A phenylalanine on a loop, next to a hydrophobic patch and a set of helices studded with arginines and tyrosines, marked this site on ribosomal RNA large subunit methyltransferase H from Methylocella silvestris. All the structures and binding effects described here were computed, and none was measured.

Target sequence: MRLILLCVGRCKAGPETELSQRYIERANAAGRALGFPRVELREFDESRAREPALRKAAEAKTILASLSPGARLVALDESGALVSSREFSAFLGKTRDEGAPALTLAIGGADGLSGEILEAASPIVSFGRMTFPHQLVRIMAAEQLYRAMTILAGHPYHRD

Starting minibinder, 63 residues: SDDEEFRRENRKFNREALPAIEIIIDRYLAKSGYSEEEKRRKRDFMLGFFRRMLKKWEEEEAR

The two are predicted to dock like this:
């Protein structure tokens, strides 16, 4: 199953981009032996529309258009169900075993995700009930993807 | 062993990640328009969260 972390908003070159990319590269390397042949981060520009509702609507169209056929859409949002790293890893494993060809984890920009995306997502998840800037949310999500690969591998948590 | 090297590399990576996270937080707060008191409170909160998250990974790794 392919894993796509889909981010609204582009990060400038710097620690935000580097740290997210390093976690994704580690997740991609670990995932190959686990039935995740590709783990990747994609980003696109926030809408420049003046009104927040118009920005979110335009961004929602881009998110939905990016989905490959049969892809599972998951939204990362503060309104989502609070999940542990073990619960998230089990969800990824189950979705893979059910034969989903891809899973897209969507992260909103500064305005958050539209209601259309939150309604289309199955499920909506949260790693914490706190509001973080979207640059930190993508780092957290990339780390959680990597952490999920290590849990599914049974790697170092069960050894010695 | 591969497991020990894996754990060592992850601990090193996570320790290197915290200074980068701190820079990101400070940059965000500098642009925020929050009061200095609010900036201090939010900074302590966000850094504390990431420190606990990465420390929890180390504890889970050690089991």
């Amino acid at each position: 199953m392919r894993l796509i972390l889909l981010c609204v908003g582009r990060c400038k070159a710097g620690p935000e981009t580097e740290l997210s990319q390093r976690y994704i590269e580690r997740a991609n390397a670990a995932g190959r032996a686990l039935g995740f042949p590709r783990v990747e981060l994609r980003e696109f520009d926030e809408s420049r529309a003046r009104e927040p509702a118009l920005r979110k609507a335009a961004e929602a169209k881009t998110i939905l258009a990016s989905l490959s056929p049969g892809a599972r859409l998951v939204a990362l949002d503060e309104s989502g169900a609070l999940v542990s790293s073990r619960e998230f890893s089990a969800f990824l494993g189950k979705t893979r075993d059910e034969g989903a060809p891809a899973l897209t984890l969507a992260i909103g920009g500064a305005d958050g995700l539209s209601g259309e995306i939150l309604e289309a997502a199955s499920p909506i998840v949260s790693f914490g009930r706190m509001t973080f800037p979207h640059q930190l949310v993508r780092i957290m999500a990339a780390e959680q993807l990597y952490r999920a690969m290590t849990i599914l591998a049974g790697h170092p948590y069960h050894r010695d | 062993s591969d497991d020990e090297e894996f754990r060592r590399e992850n601990r090193k990576f996570n320790r290197e990640a915290l200074p980068a996270i701190e820079i990101i937080i400070d940059r965000y707060l500098a642009k925020s328009g929050y009061s200095e008191e609010e900036k201090r409170r939010k900074r302590d909160f966000m850094l504390g969260f990431f420190r606990r998250m990465l420390k929890k990974w180390e504890e889970e790794e050690a089991r």

The binder presented two helices. The first ran along target L19, R22, Y23 and R26, while the second covered that phenylalanine, F132, and reached toward R147 and T150. Each round made substitutions in the incumbent, the best design up to that point.

## Round 1: F6I

With F6I, the predicted affinity of the binder for the target rose. F6, on the first helix, had rested against target T150, H155 and P156, whereas isoleucine found no lasting partner. The binder shifted, taking its W57 from target R147, T150 and Y157 over to L19, R22, Y23 and R26. The benefit presumably came from this reseating, and I6 was carried forward.

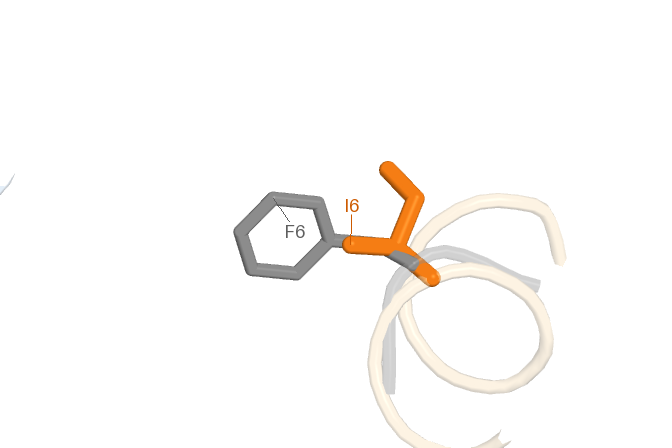
F6I, with the old binder overlaid on the new pose, the old side chain gray and the new orange; target residues, blue in close-ups, are too distant to appear. These views use one predicted model apiece and draw its polar contacts as dashes; some don't hold up in repeat predictions, and the text doesn't count them.

## Round 2: W57Y

W57Y left predicted affinity far below the incumbent's. Tryptophan, on the second helix, had covered the target surface from L19 to R26. In a shifted pose, tyrosine lay against P156 and Y157 and hydrogen-bonded to the Y157 backbone, apparently a poor exchange for that broad packing.

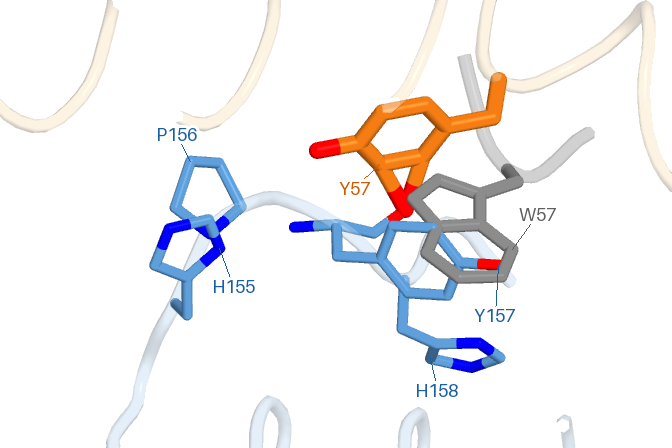
W57Y in overlaid poses, beside target H155, P156 and Y157.

## Round 3: R7Y, N10Q, R63Q

All told, the R7Y, N10Q, R63Q variant was predicted to bind more weakly. Y7 reached target H155 to Y157, which R7 had not, and Q10 hydrogen-bonded to R26 in place of R22. Q63 gave up the arginine's contact with P156. The binder also moved, pulling its I21 off target L136, so lost packing may have outweighed the additions.

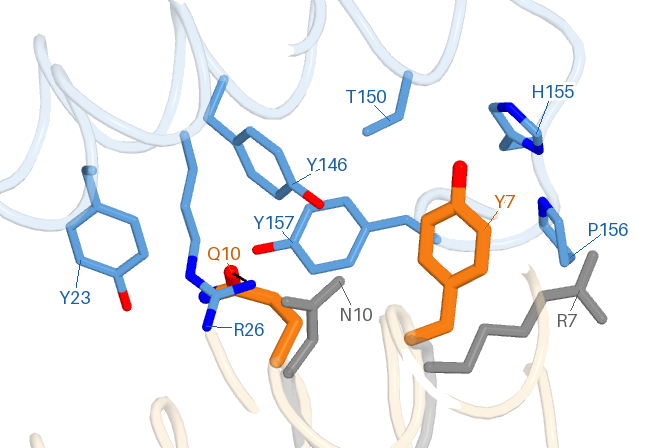
N10Q and R7Y in overlaid poses, with target R26, Y146 and H155 to Y157.

## Round 4: E60N

Swapped into the incumbent, E60N did not appreciably alter modelled binding. Near the end of the second helix, glutamate had hydrogen-bonded to target H155 and leaned on Y157; asparagine bonded to R159 instead. One polar contact seemed to stand in for another, and the incumbent stayed.

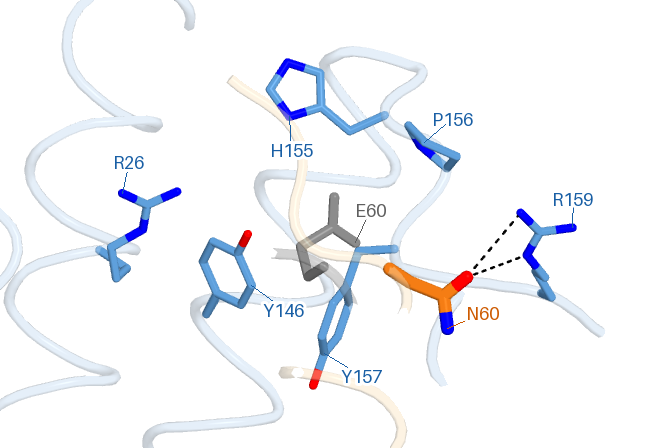
E60N, with target H155, Y157 and R159.

## Round 5: I21Y, I24Y, M53Y

With I21Y, I24Y and M53Y, computed affinity fell steeply. Both isoleucines had touched target L136, and the methionine had fitted among Y23, I139 and E143. The variant could not be placed reliably, so its contacts were unknown. Bulky, polar-tipped rings plausibly crowded the interface, though no single one could be blamed.

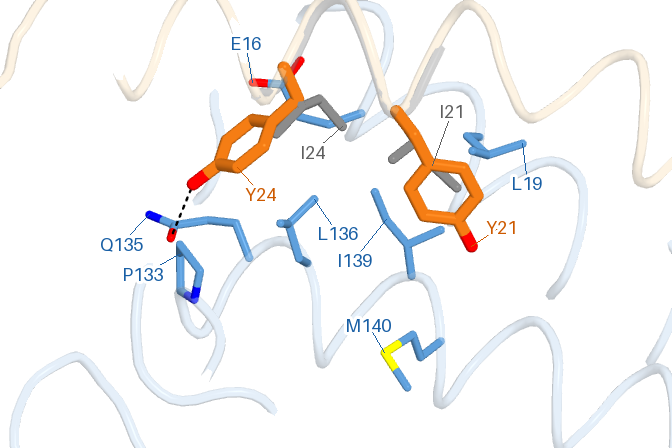
I24Y and I21Y in overlaid poses, near target E16, P133 and L136.

## Round 6: I6F, K12E, I24V

I6F, K12E and I24V together retained about the incumbent's predicted affinity and were not kept. The restored F6 found target T150 and H155 again as the pose shifted. V24 held E16 and L136 but traded P133 and Q135 for P15, while binder position 12 stayed out of contact. Given round 1, the accompanying substitutions may have offset a cost of phenylalanine.

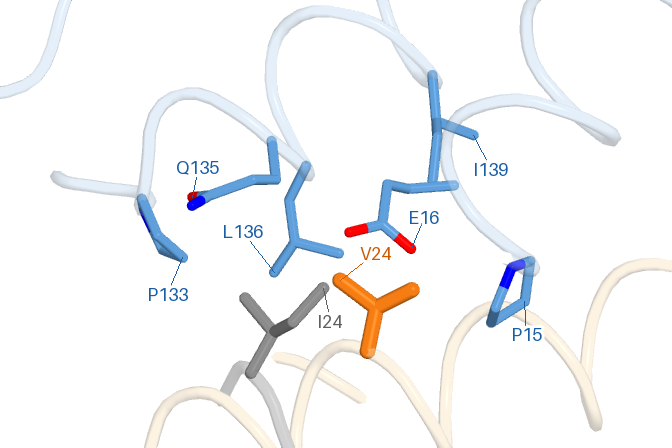
I24V, with target P15, E16, P133 and L136.

## Round 7: E60F

Overall, the E60F variant was predicted to bind much as the incumbent did. Phenylalanine gave up the hydrogen bond to target H155 and lay against P156 and Y157. Together with E60N, this suggested that the glutamate was dispensable in this pose, though neither replacement displaced it.

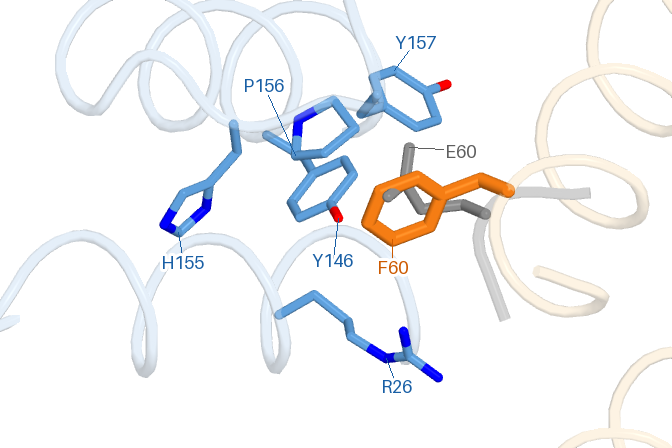
E60F, with target H155, P156 and Y157.

## Round 8: K56E, W57I, E61I

Introduced together, K56E, W57I and E61I boosted predicted binding. K56 had sat near the like-charged target R159; E56 formed a salt bridge with R147, despite lying close to E143. The smaller I57 kept hold of target Y23 and R26. I61 packed against R26, whose salt bridge passed from binder E61 to E60. Better charge pairing was a plausible contributor, but was never isolated. All three entered the incumbent.

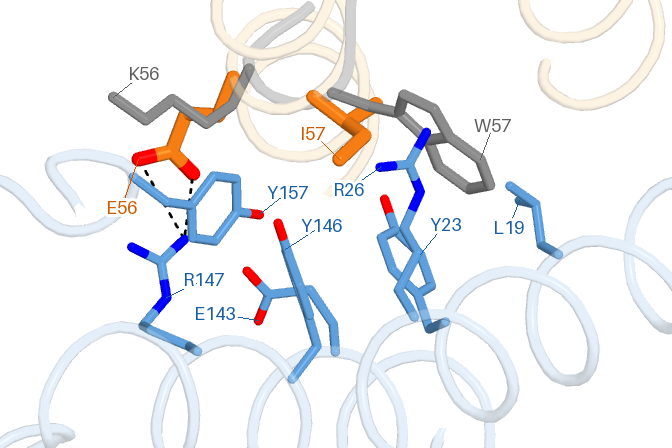
W57I and K56E, with target Y23, R26, E143 and R147.

## Round 9: N10Y, Y28M, F45L

With N10Y, Y28M and F45L, expected affinity dropped sharply. N10 had only grazed target R22, but Y10 hydrogen-bonded to E143 and R147 in a different pose altogether. M28 added Q135 and L136 to the existing P133 contact, and L45 kept M130 but lost F132. Y10 may have competed for surface that the second helix had used.

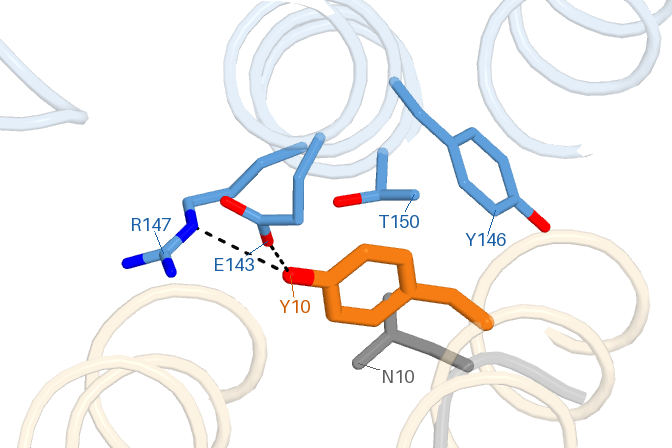
N10Y in overlaid poses, with target E143, Y146, R147 and T150.

## Round 10: F49M

F49M left modelled affinity diminished relative to the incumbent. On the second helix, F49 had spanned target F132 and M140, whereas methionine touched only F132. A flat, rigid ring probably filled this hydrophobic patch better than a flexible chain, and F49 stayed.

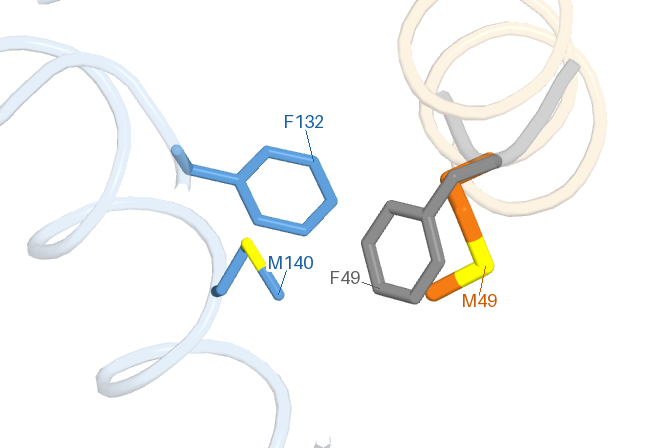
F49M, with target F132 and M140.

## Round 11: E9D, E60I, R63Q

Taken as a whole, the E9D, E60I, R63Q variant was predicted to bind more strongly, and it became the incumbent. The salt bridge from binder position 9 moved from target R22 to R26. Position 60 released R26 and, as isoleucine, settled against R147, T150 and I151. Q63 hydrogen-bonded to target R86, where R63 had bonded to the P156 backbone near the like-charged R159.

The binder shifted back toward its starting contacts, with its F13 on target Y23 and R26 and its E16 paired with R22. New nonpolar packing and relief of repulsion could both have helped.

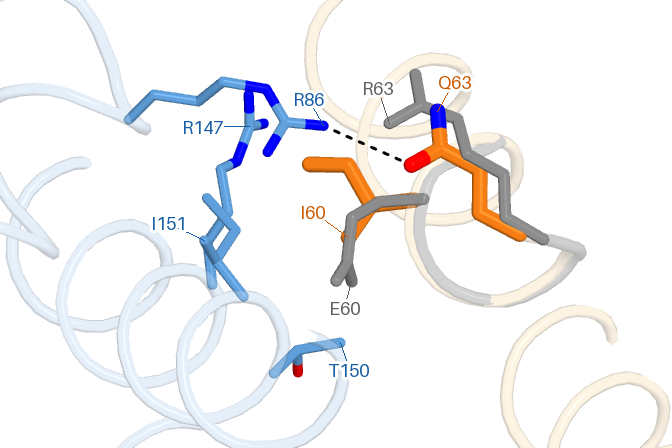
E60I and R63Q in overlaid poses, with target R86, R147, T150 and I151.

## Round 12: F13Q

Placed in the incumbent, F13Q impaired predicted binding. F13, on the first helix, had nestled among target R22, Y23 and R26. Glutamine held only R22, albeit with a hydrogen bond, and the pose shifted, breaking the salt bridges of binder D9 and E16. Arginines and tyrosines offer flat faces for packing, which likely suited the ring better.

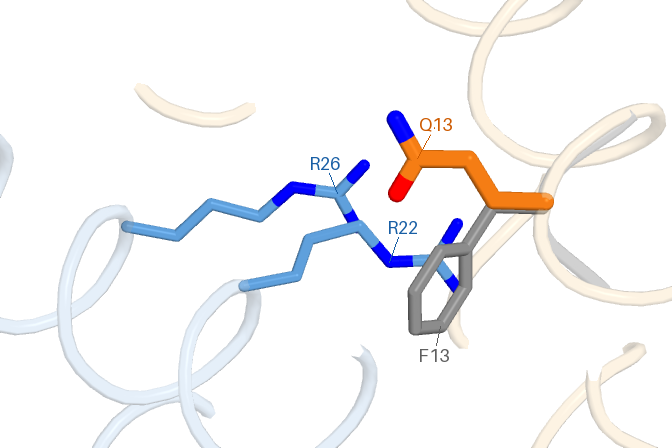
F13Q in overlaid poses, with target R22 and R26.

## Round 13: F13Y

With F13Y, predicted affinity fell a long way. Tyrosine still lay against target R22 and R26 but lost Y23, and binder D9 again lost its bridge to R26. The hydroxyl may have been hard to accommodate, although the contacts did not explain why this cost more than glutamine. Both results pointed to a wholly nonpolar ring here.

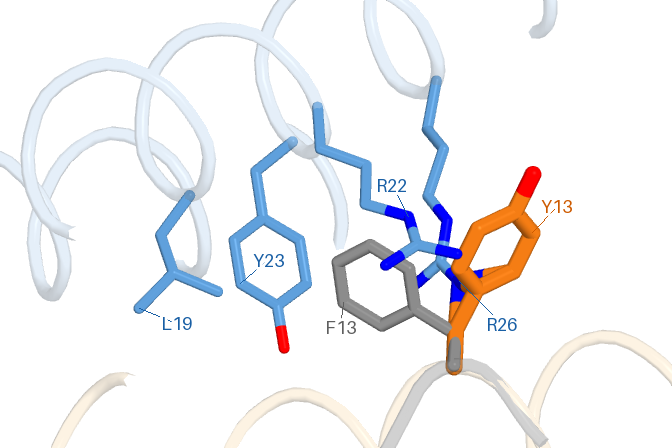
F13Y, with target L19, R22, Y23 and R26.

## Round 14: D3A, R7Y, Y34F

D3A, R7Y and Y34F left computed affinity about level with the incumbent's. None of these positions held a lasting target contact before or after, which fitted the outcome despite some rearranged packing around target M130 and F132. The set was not adopted.

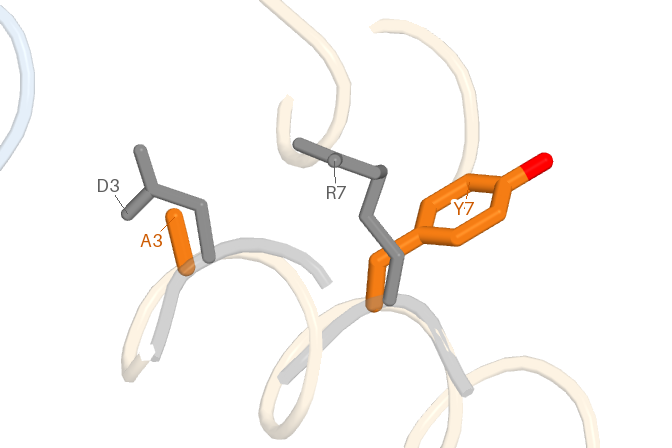
D3A and R7Y, with no target residue near enough to draw.

## Round 15: D3A, N10Q, K31G

All told, the D3A, N10Q, K31G variant was expected to bind more strongly, and all three were kept. N10 had only brushed target R26 and Y146; the longer Q10 packed against Y146 and hydrogen-bonded to it. G31 removed a positive charge near target K12, while A3 stayed out of contact. Either interface change could have helped. N10Q had also been in the losing set of round 3, so its value may have depended on pose and partners.

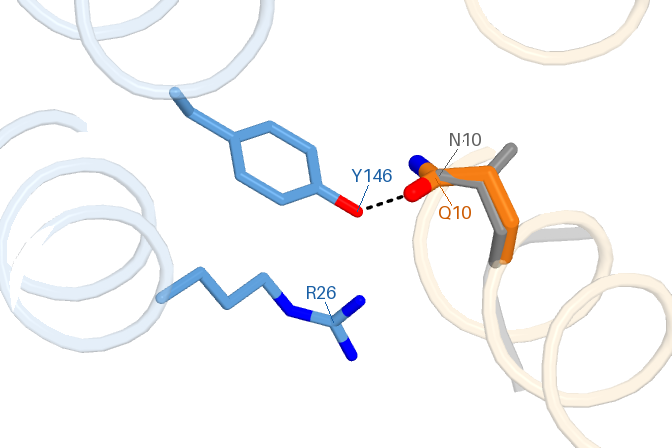
N10Q, with target R26 and Y146.

## Round 16: D9Q, F50M, I60W

Swapped into the incumbent, D9Q, F50M and I60W weakened modelled binding. Q9 lost the salt bridge to target R26. F50 had covered target F132, L136 and M140, whereas M50 reached only I139. W60 left R147 and I151 for P156, Y157 and R159, and the shifted pose separated binder Q10 from Y146. Any of these losses could have contributed.

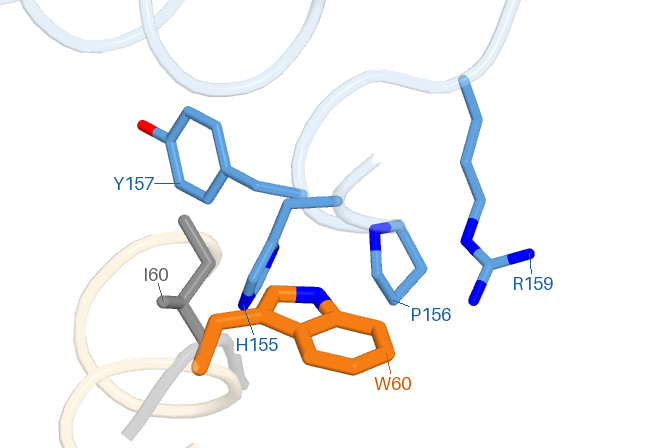
I60W in overlaid poses, with target P156, Y157 and R159.

## What the target wanted

The best design came from round 15 and was predicted to bind far better than the start, with a confidently modelled interface. It carried D3A, F6I, E9D, N10Q, K31G, K56E, W57I, E60I, E61I and R63Q.

Final sequence: SDAEEIRRDQRKFNREALPAIEIIIDRYLAGSGYSEEEKRRKRDFMLGFFRRMLKEIEEIIAQ

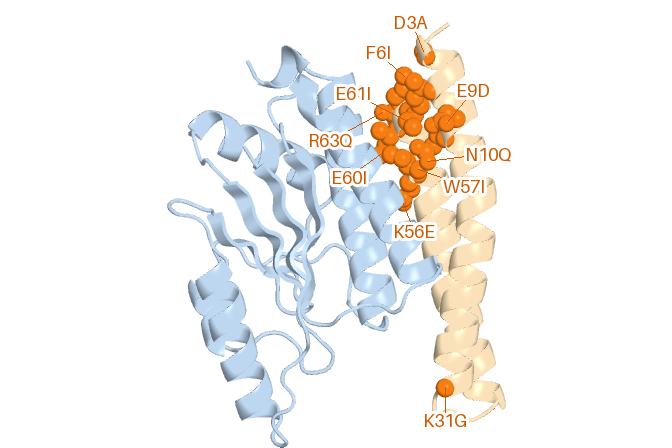
The final complex, with the target pale blue, the binder pale orange and side chains that differ from the start as orange spheres.

The predictions favored a nonpolar core. The clearest evidence was for phenylalanine at binder position 13, against target L19, R22, Y23 and R26, and at 49, against F132 and M140. Grouped substitutions supported, less directly, phenylalanines at 45 and 50 around F132, aliphatic residues at 21 and 24 by L19 and L136, and isoleucines at 57, 60 and 61 along the target helix from Y146 to I151.

Around that core, the favored design met target arginines with acids: binder D9 with R26, E16 with R22 and E56 with R147. Its glutamines at 10 and 63 hydrogen-bonded to target Y146 and R86, and it had shed positive charges that lay near K12 and R159.

The predictions argued against polar groups at binder position 13, methionine at 49, tyrosine at 57, and tyrosines at 21, 24 and 53 together. Newly gained contacts with target H155 to R159 were no reliable sign of improvement, and because the binder reseated so readily, each substitution had to be judged across the whole interface.